Side-chain requirements of a nanobody interface with an antibiotic biosynthesis monooxygenase

The starting design is a 117-residue nanobody that sits against an antibiotic biosynthesis monooxygenase from Hyphomicrobiales, spanning a helical surface and a neighbouring loop and strand, mainly through CDR2 and CDR3. All structures here are predictions, and the binding outcomes are computed from their interfaces rather than measured.

Target sequence: MIVSLIATLMAHPETREELFRLLVDQVGPTRAEHGCIDYNLHIDASDPCVFVFYENWESQADLDAHMKMPHLEPLLSQIDRLLAKPIEMWRLQPAELAATG

Starting design: EVQLVESGGGLVQPGGSLTLSCAASGFTFSDYVMAWYRQAPGKKRELVAYIFVIGYSSYMKSVKGRFTISRDNAKNSVYLQMNSLRAEDTAVYYCAADRAVSPPKYWGQGTLVTVSS

Here is the predicted structure of the unmutated complex.
């Protein structure tokens, strides 16, 4: 079924602008991928070095394919240098569906 | 059934090296982000390194330049080469897997690494 997630990326102050540009460049190509429902980039309101994607995908297979797309290479090949800490991802499900019964 | 089985832990002197291995089964290995975590006595479990499905990796600050994570999709295995070991690297090391980076869904039982002068 639909796969929802939040991905958080934290830059160093000195890599913030470079990371931001790379993240913005991911939005168009990712939204064009099969099964991409939402791919929305946010900046934390308090810390300009913290970026958050909210993503919805039609299936796990679509998300798996996304993780292998060539357009991710400019980001992923530099990720160790750009991030102050590893990416955090939260897999989400609707709370109302979990509460049914 | 998903299984992650770590091996290669042991006792080593400061400055020494070890290679940890993790054999995976029960899932399509090439679709999963693989990671090593560690937990020292009295400490929270912490991410050490992870490797994306396409082979790029990232490391916690204290191990950069000393540890190398790698994967062999043909053998359904992930490795952690640990060089220049220090007393503070003493911990139980866990292999972990998820289709996203964090938090991992699947965990191994752990392998103990002791760095003792």

Numbering is sequential along each chain and follows no antibody scheme. In CDR2, binder Phe52, Val53, Ile54 and Tyr56 cover the helical patch around target Met67 and Leu76, while binder Tyr50 and framework Leu47 rest on target Pro86. In CDR3, Ala100 and Val101 reach target Met89 and Ile87. Salt bridges border these contacts, joining binder Asp31, Lys64 and Arg99 to target Lys68, Asp80 and Asp64, respectively. Each candidate is made from, and compared with, the working design, meaning the best design up to that point.

1. Y50I replaces the CDR2 tyrosine that lies against target Pro86 and hydrogen-bonds to the backbone of Ile87. Predicted affinity decreases, and the starting design is kept. The candidate has no reliable pose, so its contacts cannot be read. Isoleucine branches next to the backbone, and that shape may fit poorly beside the target loop.

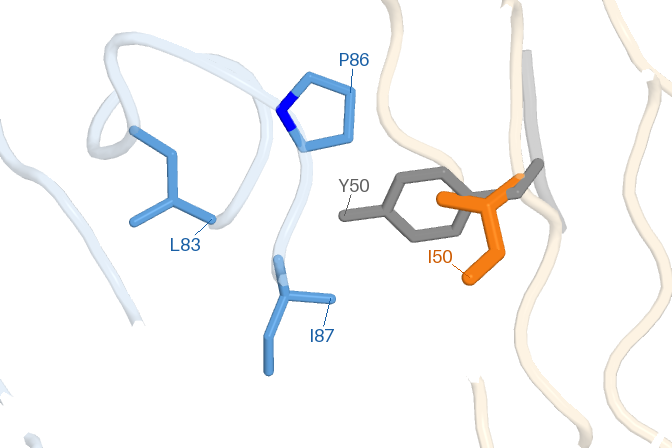
Y50I beside target Leu83, Pro86 and Ile87, with the old side chain in gray, the new one in orange and target residues in blue. Here and below, any dashes link polar atoms that lie close in one sampled model; some don't hold up in repeat predictions, and the text doesn't count them.

2. Y56W changes the CDR2 tyrosine that lies across target Glu73, Leu76 and Ser77 and hydrogen-bonds to Glu73. The mutation is predicted to destabilize the complex greatly and is set aside. No dependable binding geometry emerges, but the larger indole may be too bulky for this stretch of helix.

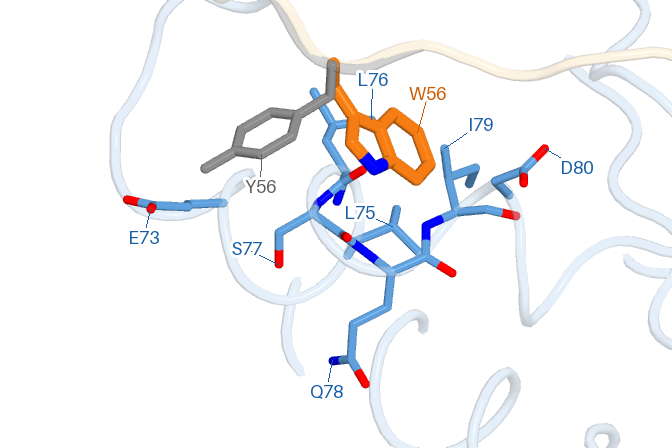
Y56W laid onto the working design's pose, near target Glu73 and Leu75 through Asp80.

3. F52D puts aspartate in place of the CDR2 phenylalanine that touches target Met67 and Leu76. Predicted affinity falls steeply, so Phe52 stays. The nanobody can no longer be placed with confidence. A likely reason is that a carboxylate is costly to bury against nonpolar side chains and cannot replace the ring's packing surface.

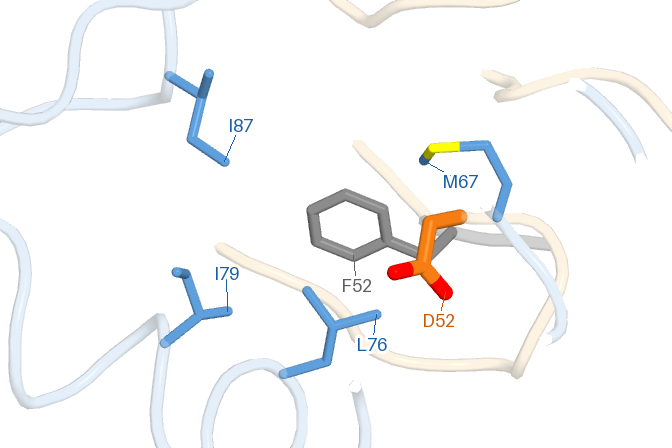
F52D superimposed on the working design's pose, with target Met67, Leu76, Ile79 and Ile87.

4. Y59H/R99T alters both CDR2 and CDR3. Binder Tyr59 hydrogen-bonds through its backbone to target Asp80, while binder Arg99 leans on target Gln60 and forms a salt bridge with Asp64. Together the mutations are predicted to destabilize the complex severely, and neither is retained. The resulting pose is uncertain. Threonine cannot form the salt bridge, which offers a plausible cause, although the two effects cannot be separated.

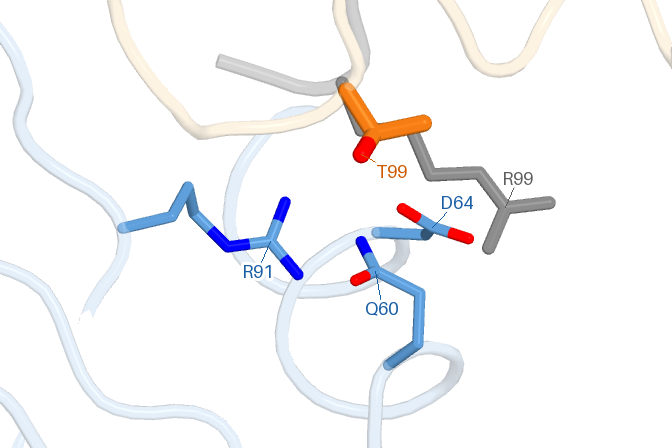
R99T laid onto the working design's pose, with target Gln60, Asp64 and Arg91.

5. A100V enlarges the CDR3 alanine that rests on Met89 in the target strand. Predicted affinity increases, and this candidate becomes the working design. Val100 contacts both Met89 and Arg91 of the target, and its binder neighbour Val101 now also reaches Met89. The added methyl groups probably fill space against the methionine and the aliphatic part of the arginine.

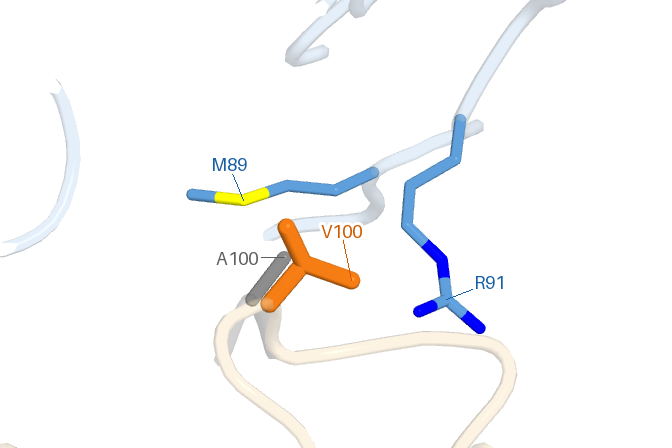
A100V with target Met89 and Arg91.

6. P104S exchanges a CDR3 proline that has no persistent contact with the target. A large decrease in predicted affinity follows, and the proline is kept. The model finds no trustworthy pose, and direct contacts do not explain the loss. Because proline restricts the backbone, it may help hold CDR3 in the shape that presents the preceding residues to the target.

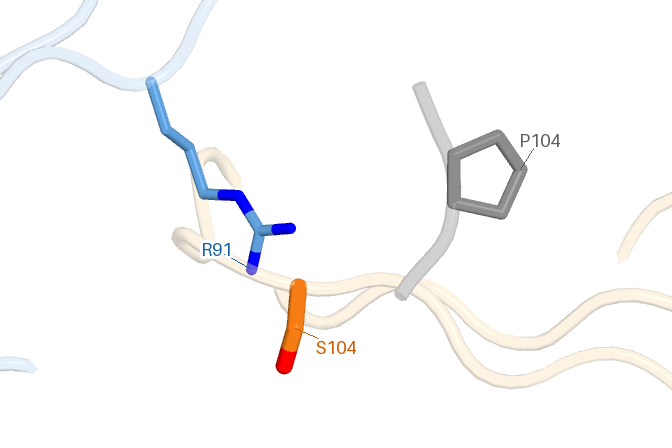
P104S superimposed on the working design's pose, with target Arg91.

7. F52R/R99H replaces binder Phe52, now against target Met67, Leu76 and Ile79, and binder Arg99, which lies along target Gln60 and pairs with Asp64. The combination is predicted to destabilize the complex strongly and is dropped. Its placement is unresolved. Either mutation could be responsible, since one brings charge to a hydrophobic patch and the other leaves a shorter, mostly neutral side chain opposite an aspartate.

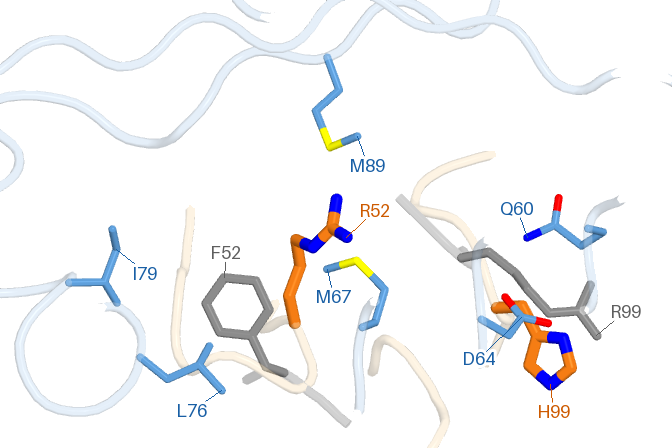
F52R/R99H with target Gln60, Asp64, Met67, Leu76, Ile79 and Met89.

8. Y50W/S102Y introduces aromatic side chains at binder Tyr50, now resting on target Pro86 and Ile87, and at CDR3 Ser102, which only grazes target Met89 and Trp90. Predicted affinity decreases sharply, leaving the working design as it is. No convincing pose is obtained. Both replacements add bulk, so crowding along the target loop or strand is a reasonable inference.

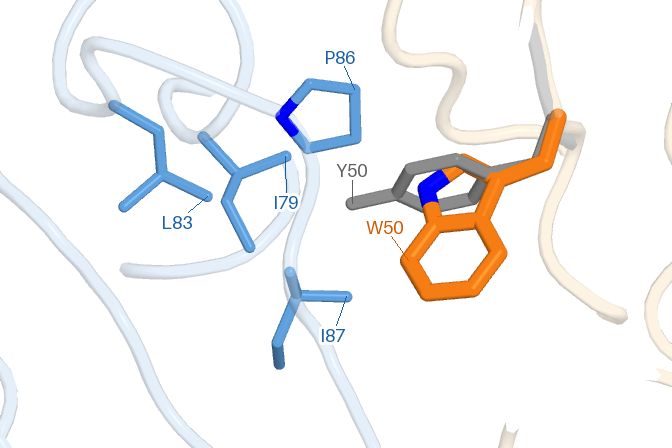
Y50W laid onto the working design's pose, with target Ile79, Leu83, Pro86 and Ile87.

9. R99D reverses the charge of the binder arginine that contacts target Gln60 and forms the salt bridge with Asp64. This mutation alone is predicted to destabilize the complex greatly, and Arg99 remains. Although the pose is too uncertain to inspect, the chemistry suggests that attraction to target Asp64 gives way to repulsion, with the packing of the long side chain lost as well.

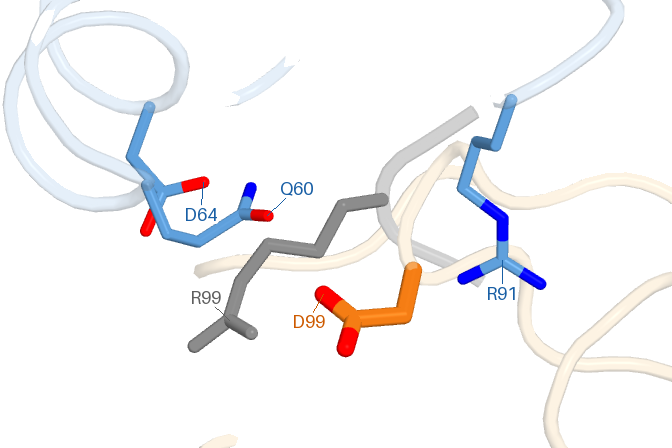
R99D superimposed on the working design's pose, with target Gln60, Asp64 and Arg91.

10. S102W places tryptophan at the binder serine that lightly brushes target Met89 and Trp90. The candidate has lower predicted affinity and is not carried forward. Despite its size, Trp102 makes only marginal contact with target Ile87 and Met89. Binder Tyr50 also loses its contact with Ile87, and binder Val101 its contact with Met89, suggesting that the indole disturbs nearby packing without finding a pocket of its own.

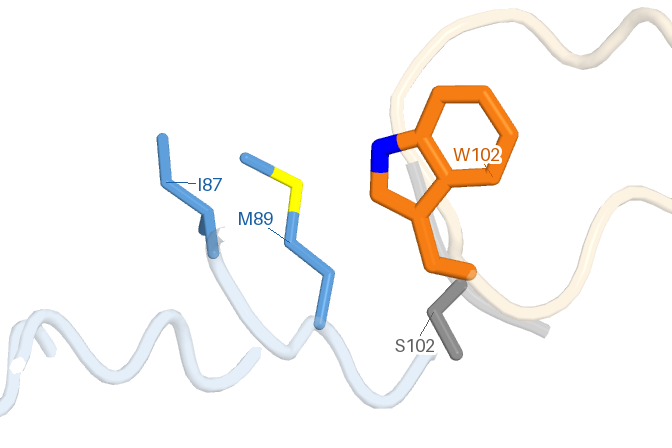
S102W with target Ile87 and Met89.

11. Y56F/R99D removes the hydroxyl from binder Tyr56, which hydrogen-bonds to target Glu73 and covers Leu76 and Ser77, and replaces the arginine facing target Gln60 and Asp64. Predicted affinity drops far below that of the working design, and the pair is discarded. There is no reliable pose. R99D alone already produces a large loss, so this result says little about Y56F.

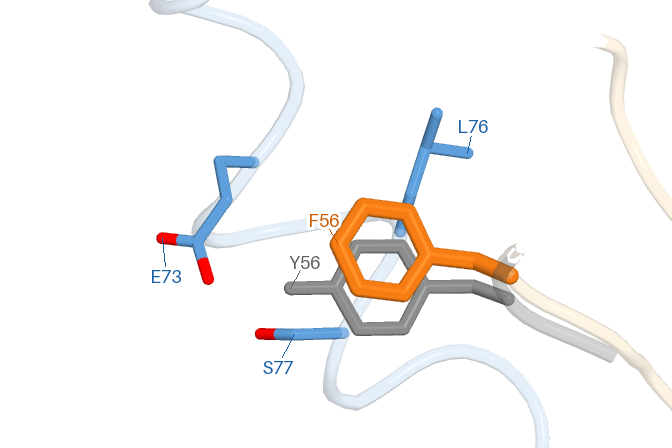
Y56F with target Glu73, Leu76 and Ser77.

12. Y50L substitutes leucine for the binder tyrosine lying on target Pro86 and Ile87. The mutation is predicted to stabilize the complex and joins A100V in the working design. Leu50 only skims those residues, but binder Phe52 gains contact with target Ile87 while leaving Met67, and binder Ser58 loses its hydrogen bond to target Asp80. A smaller residue may let CDR2 settle differently against the loop. Leucine branches farther from the backbone than isoleucine, which could explain the contrast with Y50I, although that candidate also lacks Val100.

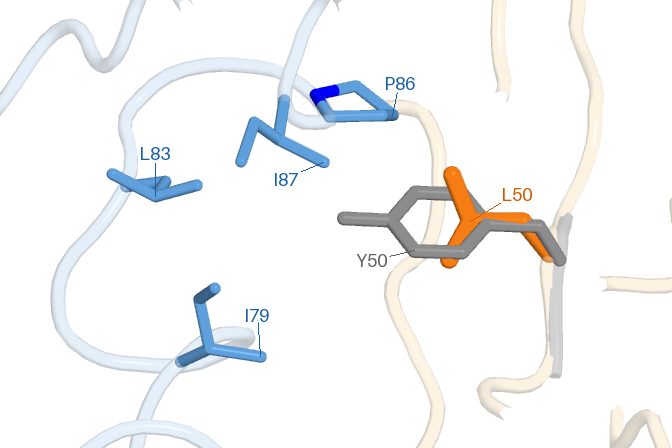
Y50L with target Ile79, Leu83, Pro86 and Ile87.

13. V100A restores alanine, now in the presence of Leu50, where the binder valine contacts target Met89. Predicted affinity decreases, so valine is retained. Ala100 touches target Met89, Trp90 and Arg91, and this wider reach does not account for the result. Valine may simply fill the space more completely, consistent with its advantage in both backgrounds.

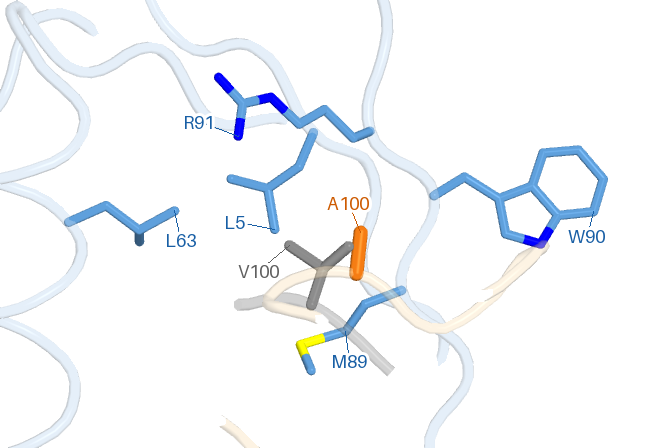
V100A with target Leu5, Leu63, Met89, Trp90 and Arg91.

14. D98A removes a CDR3 carboxylate that makes no lasting contact with the target. The complex is predicted to be much less stable, and Asp98 is kept. Ala98 likewise stays clear of the target, yet the backbone hydrogen bond between binder Ser102 and target Met89 disappears. Binder Phe52 shifts from target Ile87 back to Met67, while binder Val101 picks up Ile87. These indirect changes suggest that Asp98 helps organize CDR3 for pairing with the strand.

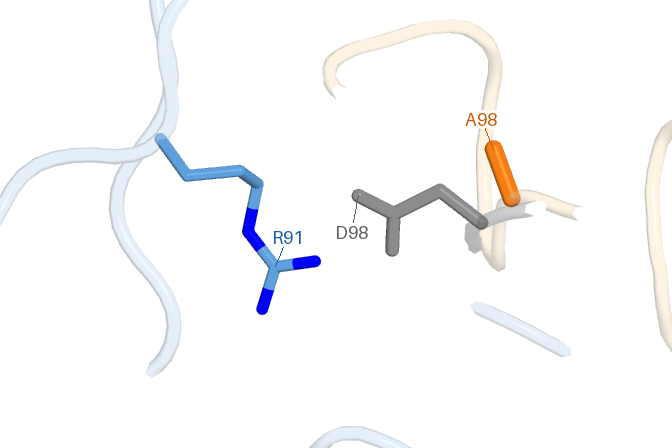
D98A with target Arg91.

15. Y56F/S58Q changes binder Tyr56, which hydrogen-bonds to target Glu73 and lies over Leu76 and Ser77, together with CDR2 Ser58, now touching target Pro86. Predicted affinity increases, and both mutations enter the working design. Phe56 keeps the ring's packing without the hydrogen bond. Gln58 hydrogen-bonds to the backbones of target Ile79 and Ile87 and lies against Ile79, Asp80 and Pro86, while binder Lys64 loses its packing against Asp80 but keeps the salt bridge. The longer amide side chain plausibly helps by linking helix and loop, but neither mutation is tested alone.

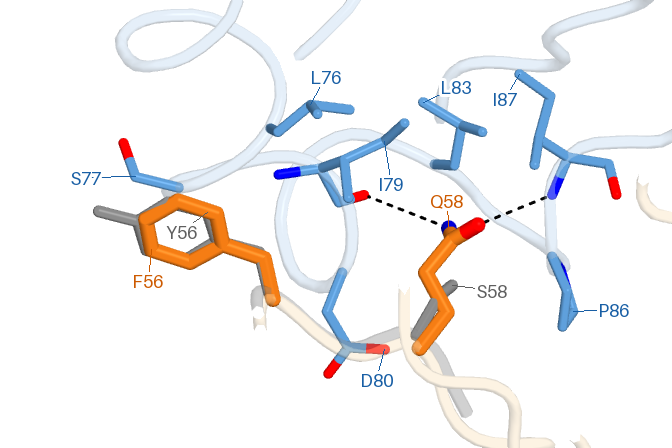
Y56F/S58Q with target Leu76, Ser77, Ile79, Asp80, Leu83, Pro86 and Ile87.

16. R99D is applied to the updated working design, in which binder Arg99 still touches target Gln60 and pairs with Asp64. Predicted affinity again decreases greatly, and the arginine stays. The nanobody has no well-defined placement, suggesting that the remodelled CDR2 cannot compensate for like charges facing each other at CDR3.

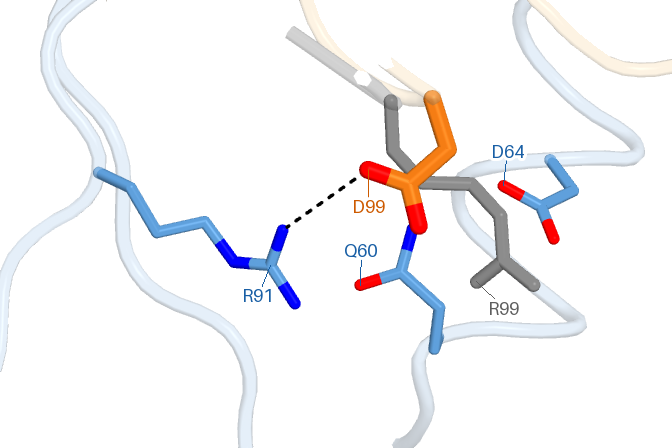
R99D with target Gln60, Asp64 and Arg91.

17. Q58H/S102I replaces the binder glutamine that bridges the backbones of target Ile79 and Ile87, and the binder serine that hydrogen-bonds to the backbone of target Met89. The pair is predicted to destabilize the complex severely and is not adopted. No pose can be assigned with confidence. Histidine may lack the reach and flexibility of glutamine, while isoleucine has no hydroxyl and may crowd the strand, but their separate contributions are unknown.

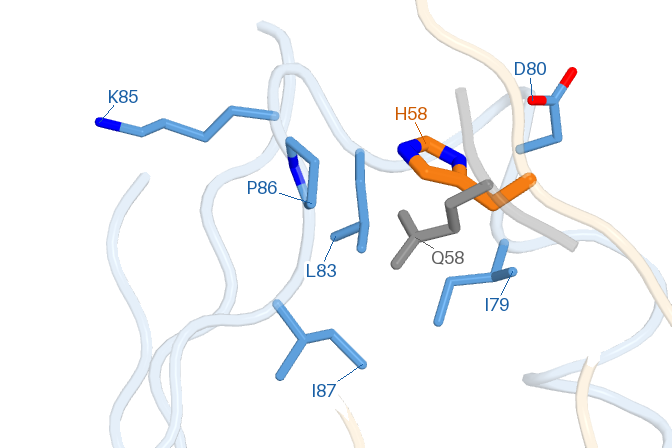
Q58H with target Ile79, Asp80, Leu83, Lys85, Pro86 and Ile87.

The best design overall is candidate 15, which carries Y50L/Y56F/S58Q/A100V. Its predicted affinity is far higher than that of the starting design, and its interface is modelled with confidence.

Final design: EVQLVESGGGLVQPGGSLTLSCAASGFTFSDYVMAWYRQAPGKKRELVALIFVIGFSQYMKSVKGRFTISRDNAKNSVYLQMNSLRAEDTAVYYCAADRVVSPPKYWGQGTLVTVSS

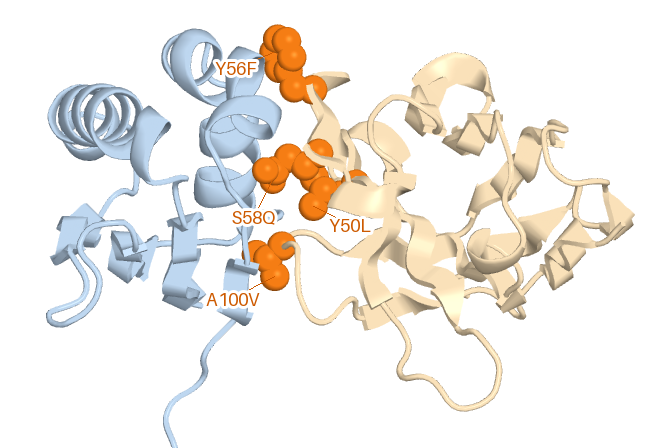
The whole final complex, with the target in pale blue, the binder in pale orange and the side chains that differ from the start as orange spheres.

Against this target, the predictions favor a hydrophobic CDR2 surface bordered by polar contacts. Binder Phe52 covers target Leu76, Ile79 and Ile87, with binder Val53 and Ile54 extending the patch toward target Met67 and Lys68. A single aromatic ring suits binder position 56, and phenylalanine there is favored together with Gln58, whose amide reaches the target backbone. Leucine is preferred at binder position 50, apparently more for the room it leaves than for its own contacts. In CDR3, the predictions favor Arg99 opposite target Asp64, valines at 100 and 101 against target Met89, and a small Ser102 that pairs with the strand backbone. Salt bridges from binder Asp31 and Lys64 persist, although their importance is untested.

The predictions disfavor aspartate at binder positions 52 and 99, tryptophan at 56 and 102, and isoleucine at 50. They also favor keeping binder Asp98 and Pro104, which make no steady contact themselves but probably support the shape of CDR3.